Fitting a nanobody to a DUF3006 protein from Paenibacillus

The chemical problem at this site was that grease and charge lay side by side. The target, a DUF3006 domain-containing protein from Paenibacillus, offered a helical surface of hydrophobic side chains flanked by acids, next to strands carrying both acidic and basic groups. A binder had to cover the oily patch without burying polar groups that had no partner.

Target sequence: MRKGIIDRIEGEYAVIEFDGKTEDVLRSELPAEVKAGDTLVFGEGKVIIDTEATASRKEEIDSLMDELFEE

Starting nanobody: QVQLQESGGGLVMTGGSLRLSCAVSGRIDDNYAMAWFRQAPGKEREFVSGMSWSDDKTYSADSVKDRFTISRDKTKNTVYLQMNSLKPEDTAVYYCAALRFTPRTSDNGIRIKPYWGQGTQVTVSS

Folding the sequences together gives this model.
């Protein structure tokens, strides 16, 4: 099992970060609903969105915004 | 790639109002925050006001929170700063910024990448 996070989507490719390095992956090989910030799990020829991890990372971003702007 | 273009600066008398605009070109999504900073001559750049791209939560420095209001129009990809009751100490170059928050797989936190506009001059005369 291999985890990646979508850094950005550029045309027909998603740029996905795996362990500090990025790879370009065709969007056609991913679930149609993927977006930047999604955590993906790759294994056994399948790709799924880890919705719990995706939500957890979004909560971290919201907290960071509060910390950065509310000083 | 995100590019920012400010407009609406100028010369205004004490007590007057200005509305700054920041046109955003490129892809913006819910992992962005937008902010205004300013820098007066001889001073460090300071935060003015900010907001999440995805919702209506806003933040303002204490020195401006009763006078300045940040907003955005998602359909126009534009961020605004309404500045009322302007004072000479508000004189500065105002910069629009976009902050992209990128989560990392190693669970080592969130990378923040800033994009800056070129700035627009606001001058408040006595």
């Amino acid at each position: 099992m291999r985890k990646g996070i979508i850094d950005r989507i550029e045309g027909e490719y998603a740029v996905i970060e795996f362990d500090g390095k990025t790879e370009d992956v065709l969007r056609s090989e991913l679930p149609a609903e993927v977006k930047a910030g999604d955590t993906l799990v790759f294994g056994e020829g399948k790709v799924i969105i880890d919705t719990e991890a995706t939500a957890s990372r979004k909560e971290e971003i919201d907290s960071l915004m509060d910390e950065l702007f509310e000083e | 790639q995100v590019q920012l273009q400010e407009s609406g600066g100028g010369l205004v008398m004490t007590g007057g109002s200005l509305r700054l605009s920041c046109a955003v070109s490129g892809r913006i999504d819910d992992n962005y925050a937008m902010a205004w900073f300013r820098q007066a001559p001889g001073k460090e750049r300071e935060f003015v006001s900010g907001m999440s791209w995805s919702d209506d939560k806003t933040y303002s420095a204490d020195s401006v929170k009763d006078r300045f209001t940040i907003s955005r129009d998602k359909t126009k990809n534009t961020v605004y700063l309404q500045m009322n009751s302007l004072k000479p100490e508000d004189t500065a170059v105002y910069y629009c910024a976009a902050l992209r928050f990128t989560p990392r797989t190693s669970d080592n936190g969130i990378r923040i990448k800033p994009y800056w506009g070129q700035g627009t001059q606001v001058t408040v005369s006595s």

All structures here were computed, so every effect on binding is a prediction rather than a measurement. Numbering runs sequentially along each chain and follows no antibody scheme.

In the starting model, the nanobody's Ala33, Ala35, Phe47, Tyr59 and Leu99 gathered around target Phe69. Its Phe101, Ile110 and Ile112 covered the helical surface around target Leu64, while CDR3 residues 103 to 105 reached toward target Ile5, Glu17 and Arg57. Each step mutated the nanobody and was compared with the reference, the best design up to that point.

Step 1. The combination p.Asp30Arg/p.Ser52Ala/p.Arg111Lys underperformed the starting design by a wide margin in silico. On the nanobody, Asp30 had grazed target Lys58, Ser52 had rested against target Met65, and Arg111 had no regular partner. The variant could not be placed reliably, so its new contacts were unknown. Putting a positive charge near a lysine may have hurt, but the mutations could not be judged separately.

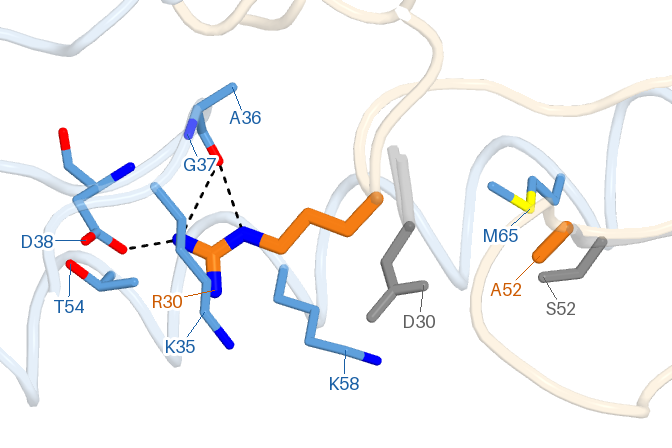
The p.Asp30Arg and p.Ser52Ala sites are shown with target Lys58 and Met65, with old side chains in gray, new ones in orange and target residues in blue. In every panel, a dashed line is a polar contact in that particular model; the text counts only contacts that most of the models share.

Step 2. With p.Ala33Asn/p.Leu99Ile/p.Phe101Met, the modelled interaction got much weaker. All three positions had faced hydrophobic target residues: Ala33 met Met65 and Phe69, Leu99 met Phe69, and Phe101 lay across Ile61, Leu64, Met65 and Leu68. No trustworthy pose emerged. A polar amide in an oily space or the loss of a broad ring could have explained that, though neither was tested alone.

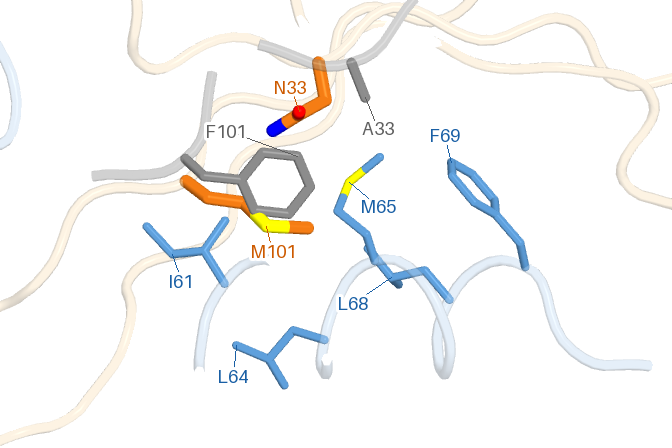
The p.Phe101Met and p.Ala33Asn sites appear with target Ile61, Leu64, Met65, Leu68 and Phe69.

Step 3. The pair p.Tyr59Phe/p.Thr105Leu left the modelled interaction essentially unchanged. In CDR2, Phe59 still touched target Asp66, Phe69 and Glu70, but lacked the tyrosine's hydrogen bond to Asp66 and its contact with Met65. In CDR3, Leu105 gave up threonine's side-chain hydrogen bonds to target Glu17 and the Asp19 backbone, and lay against Lys3, Gly4 and Ile5. Either both mutations were neutral or their effects cancelled. The starting design remained the reference.

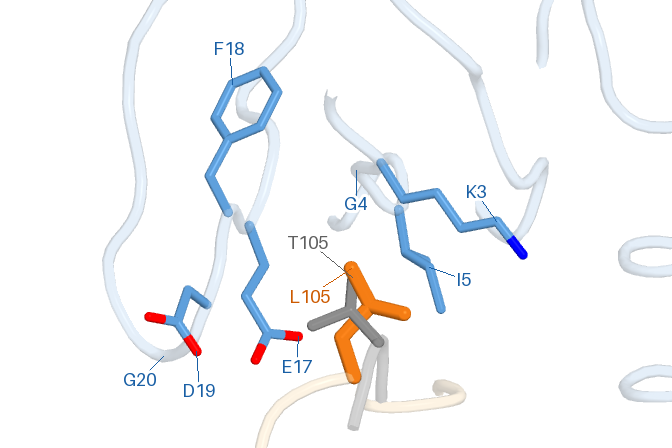
The p.Thr105Leu site is shown among target Lys3, Gly4, Ile5, Glu17 and Asp19.

Step 4. For p.Arg104Glu/p.Asn108Leu, the result was a large predicted loss. The backbone of nanobody Arg104 had hydrogen-bonded to target Arg57, which Asn108 only brushed. No dependable complex was obtained. A glutamate might seem a good neighbor for Arg57, but the acidic target Glu17 was also close, and repulsion there was one possible cause.

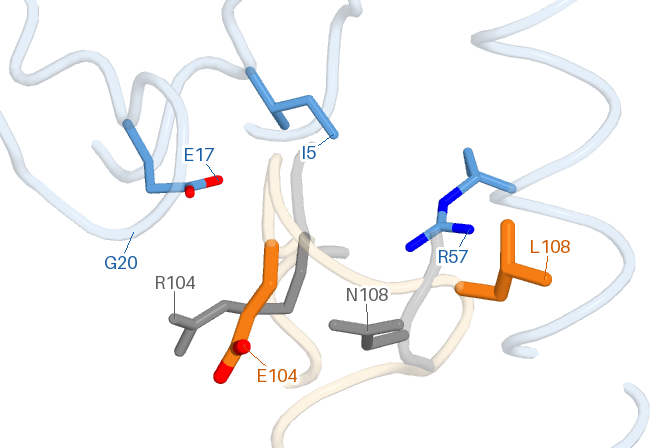
The p.Arg104Glu/p.Asn108Leu variant is laid onto the earlier design's pose, near target Ile5, Glu17 and Arg57.

Step 5. On its own, p.Tyr59Ile made the modelled interaction far weaker. The tyrosine had spanned target Met65, Asp66, Phe69 and Glu70 and hydrogen-bonded to Asp66, whereas the isoleucine variant had no convincing placement. Since phenylalanine had been tolerated in step 3, the flat, far-reaching ring seemed to matter more than hydrophobicity alone.

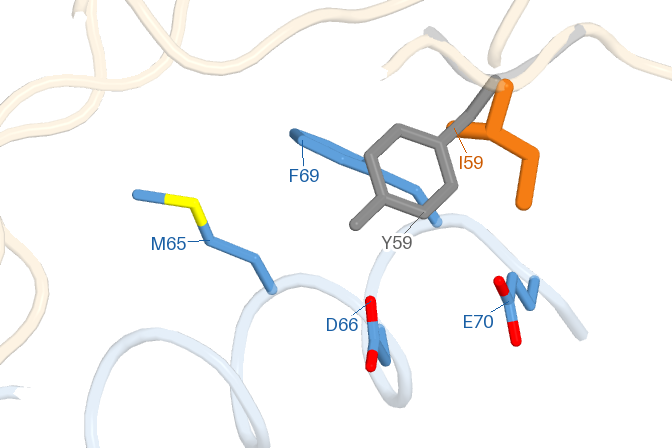
The p.Tyr59Ile variant is overlaid on the earlier design's pose beside target Met65, Asp66, Phe69 and Glu70.

Step 6. The single mutation p.Gly109Asp badly underperformed in silico. Nanobody Gly109 had bonded through its backbone to target Arg57. A salt bridge to that arginine was conceivable for aspartate, yet the variant's position on the target was too uncertain to interpret. Glycine permits backbone angles that other residues resist, and the loop may have needed that freedom or simply the space.

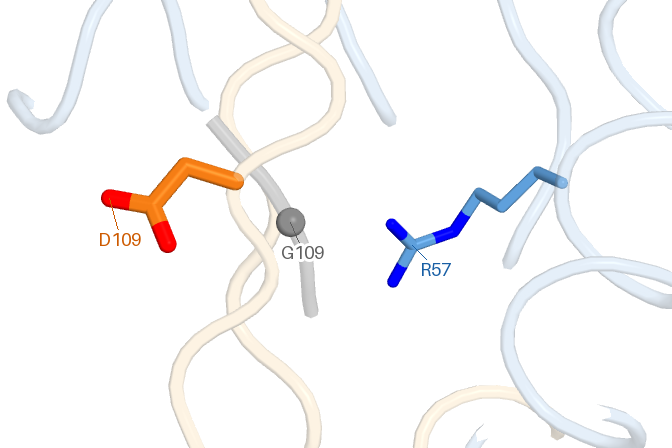
The p.Gly109Asp site is shown next to target Arg57.

Step 7. A steep predicted loss followed p.Asp30Phe/p.Ser52Phe/p.Pro103Phe. The nanobody's Asp30 had been at the fringe by target Lys58, its Ser52 against Met65, and its Pro103 against Ile5 and Arg57. No credible pose was found with the rings in place. They may have crowded the interface, and removing proline may have loosened CDR3, but no single cause was established.

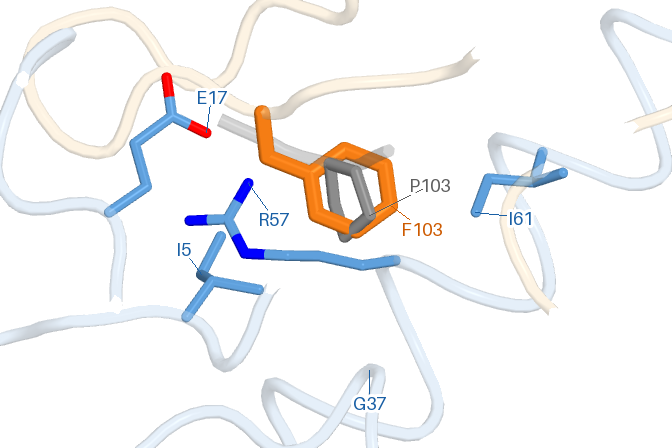
The p.Pro103Phe site appears with target Ile5, Glu17, Gly37, Arg57 and Ile61.

Step 8. The variant p.Asp107Leu underperformed in silico. Nanobody Asp107 had made no consistent contact with the target, yet the leucine variant could not be positioned with confidence. Contacts did not explain this; the aspartate may have helped shape the loop or complemented the charge of nearby target Arg57.

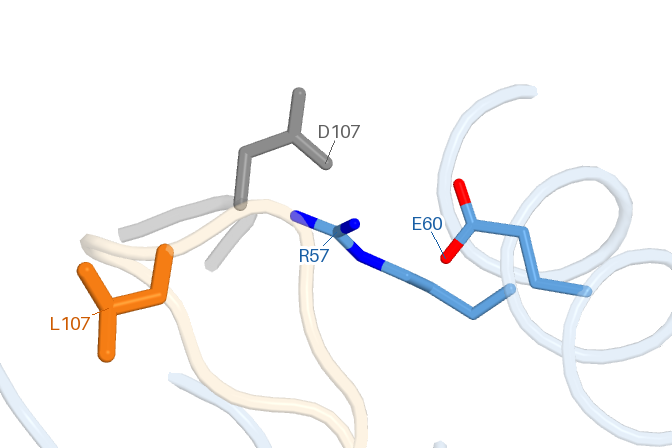
The p.Asp107Leu site is shown near target Arg57 and Glu60.

Step 9. Made alone, p.Thr105Leu outperformed the starting design in silico. The threonine's side-chain bonds to target Glu17 and the Asp19 backbone disappeared, while leucine lay against Lys3, Gly4 and Ile5 and kept the backbone bond to Glu17. The neighboring nanobody Ser106 gained its own backbone bond to Glu17. This strand surface apparently suited a larger nonpolar side chain, with the main chain supplying the polar contacts. In hindsight, p.Tyr59Phe had probably cancelled this benefit in step 3, suggesting that the tyrosine hydroxyl was useful. The Leu105 design became the reference.

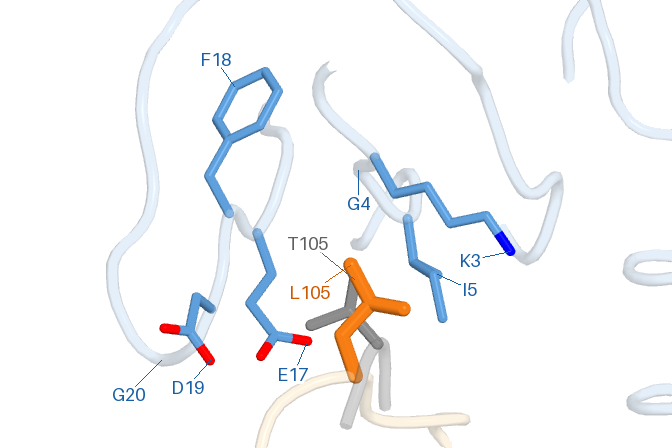
The p.Thr105Leu site is shown with target Lys3, Gly4, Ile5, Glu17 and Asp19.

Step 10. Adding p.Ser106Leu/p.Gly109Phe weakened the modelled interaction sharply. Leu106 touched target Asp19 but lost the backbone bond to Glu17, and Phe109 lost glycine's bond to Arg57 without finding a lasting partner. Nanobody Leu105 and Asn108 also lost their backbone bonds, to Glu17 and Arg57 respectively. A new salt bridge from nanobody Arg104 to Glu17 evidently did not compensate. The bulkier residues seemed to have displaced the loop, although their shares were unknown.

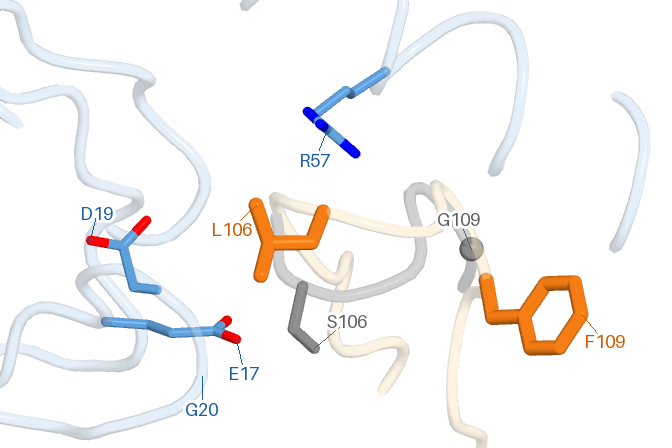
The p.Ser106Leu and p.Gly109Phe sites appear with target Glu17, Asp19, Gly20 and Arg57.

Step 11. With p.Ile110Val came a large predicted loss. Valine retained the isoleucine's contacts with target Ile61 and Leu64 and also touched Glu60, while nanobody Ile112 slipped away from Leu64. Removing one carbon may have loosened the hydrophobic packing, but such modest contact changes hardly accounted for the size of the effect.

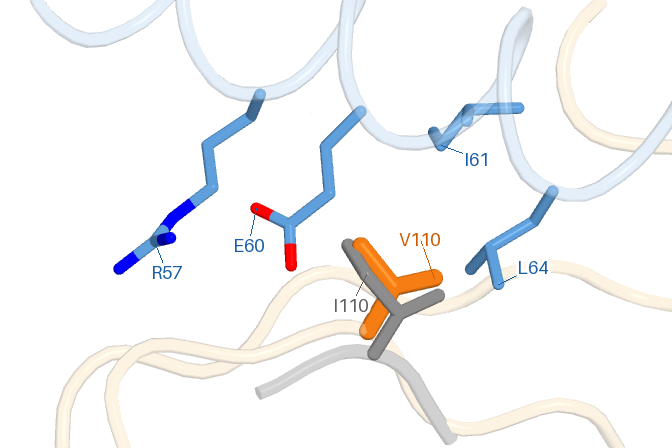
The p.Ile110Val site is shown beside target Arg57, Glu60, Ile61 and Leu64.

Step 12. The pair p.Ser106Ala/p.Pro114Thr delivered a predicted gain. Ala106 preserved the backbone bond to target Glu17 and added contact with Asp19, while position 114 had no persistent target contact before or after. A methyl group may have fitted at 106 without disturbing the loop, though an indirect effect of replacing the proline was equally possible. Both mutations joined Leu105 in the reference.

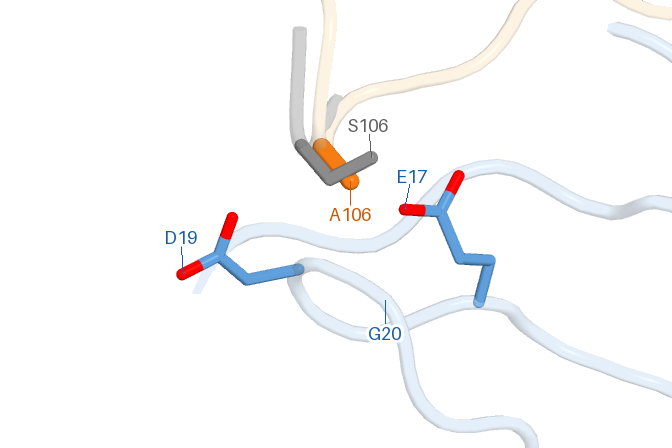
The p.Ser106Ala site appears with target Glu17, Asp19 and Gly20.

Step 13. The design carrying p.Asn31Ile/p.Thr102Ile/p.Ala106Ser underperformed heavily in silico. In CDR1, Asn31 had bonded to the backbone of target Ala36 and touched Ile61; isoleucine did neither. Ile102 only skimmed target Asp7, against which threonine had rested. Ser106 added a side-chain bond to target Glu17 but lost contact with Asp19. Nanobody Tyr32 newly engaged target Ile61, Asp62 and Met65, hinting that CDR1 had shifted. New hydrogen bonds were thus no guarantee of a better prediction.

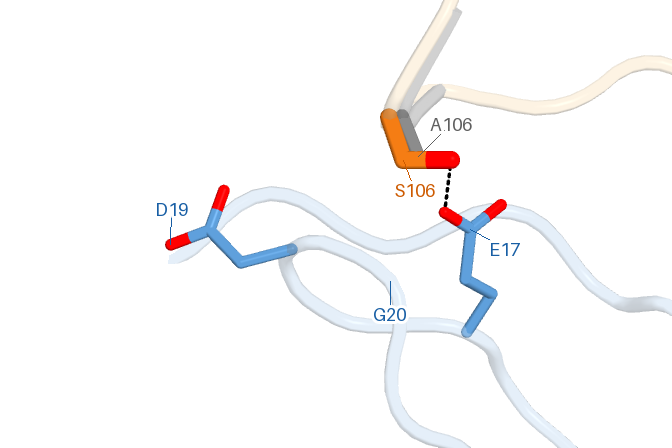
The p.Ala106Ser site is shown near target Glu17, Asp19 and Gly20.

Step 14. With p.Asp55Asn/p.Leu99Ile/p.Lys113Glu, the modelled interaction got stronger. Where Leu99 had touched target Phe69, isoleucine reached Leu68 as well, and nanobody Asp29 gained contact with target Ala36. Positions 55 and 113 stayed without regular target partners. Fuller coverage of the hydrophobic helix was a plausible reason, but the charge changes could also have contributed. Ile99 had been part of the predicted loss in step 2, so suspicion there shifted toward its companions. All three mutations entered the reference.

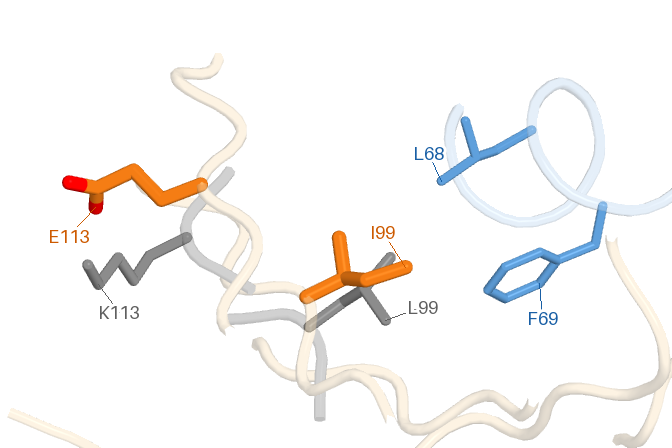
The p.Leu99Ile and p.Lys113Glu sites are shown with target Leu68 and Phe69.

Step 15. The outcome of p.Tyr59Leu/p.Asn108Asp was a severe predicted loss. Leu59 reached only target Phe69, giving up Met65, Glu70 and the hydrogen-bonded Asp66, whereas Asp108 kept the backbone bond to target Arg57. Nanobody Ala35 also lost Phe69, and Ser52 lost Met65. Together with step 5, this pointed toward the missing ring, without clearing the aspartate.

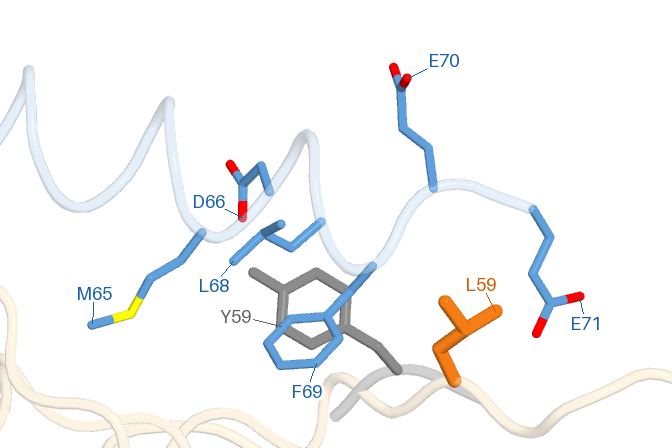
The p.Tyr59Leu site appears with target Met65, Asp66, Phe69 and Glu70.

Step 16. By itself, p.Asn31Ile underperformed the reference in silico. The bond to the target's Ala36 backbone and the contact with Ile61 vanished again. Nanobody Ala33 and Ala35 lost touch with target Met65 and Phe69 respectively, and nanobody Arg27 came close to the like-charged target Arg8. The amide had apparently helped position CDR1. This mutation could therefore explain part of the larger predicted loss in step 13.

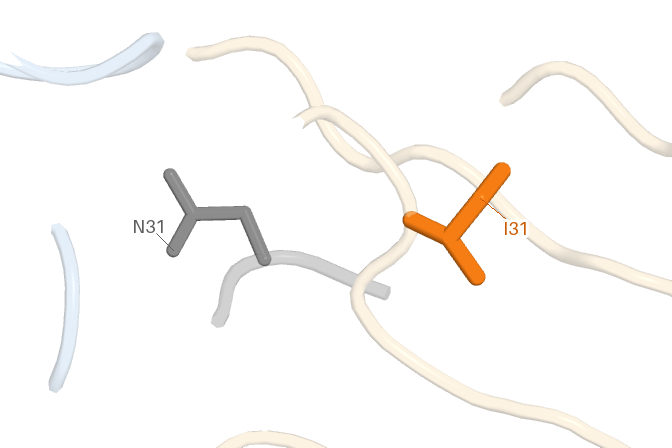
The p.Asn31Ile site is shown with the old binder laid onto the new pose and no target residue close enough to draw.

The best design overall was the reference from step 14, carrying p.Asp55Asn/p.Leu99Ile/p.Thr105Leu/p.Ser106Ala/p.Lys113Glu/p.Pro114Thr. It far outperformed the starting nanobody in silico, and its interface was predicted with confidence.

Final nanobody: QVQLQESGGGLVMTGGSLRLSCAVSGRIDDNYAMAWFRQAPGKEREFVSGMSWSNDKTYSADSVKDRFTISRDKTKNTVYLQMNSLKPEDTAVYYCAAIRFTPRLADNGIRIETYWGQGTQVTVSS

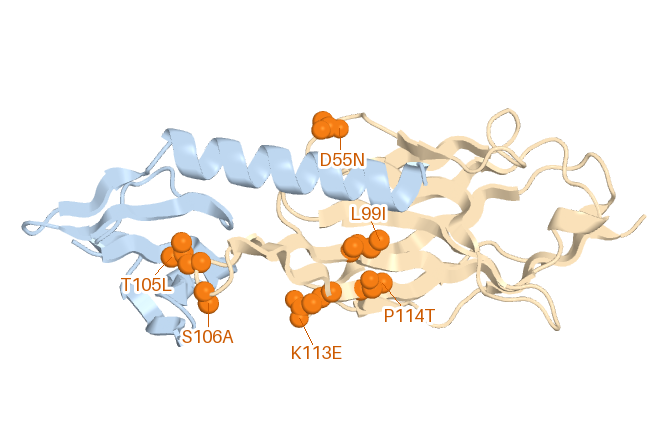
The whole final complex is shown with the target in pale blue, the nanobody in pale orange and side chains that differ from the start as orange spheres.

So what did this target want? On its helical surface, from Ile61 to Phe69, the predictions favored close hydrophobic cover from the nanobody's Phe101, Ile110 and Ile99, with small residues at 33 and 52. The evidence for Ile110 was direct, while the others were changed only in combinations. At nanobody position 59 they favored tyrosine, with a ring to span the helix and a hydroxyl for target Asp66.

Along the target's strands, the predictions favored leucine at nanobody position 105 and, less certainly, alanine at 106. The CDR3 backbone bonded to target Glu17 and Arg57, and keeping Pro103, Asp107 and Gly109 appeared to support that arrangement. At the edges, nanobody Asn31 supplied an amide for the target's Ala36 backbone, while Lys57 and Arg100, never mutated, formed salt bridges with target Asp66 and Asp7.

The predictions disfavored aliphatic replacements for the nanobody's Tyr59, a shorter side chain at 110, added bulk or charge at 109, and hydrophobic substitutes for Asn31 or Asp107. They favored nonpolar packing where it fitted and left the loop's backbone hydrogen bonds intact.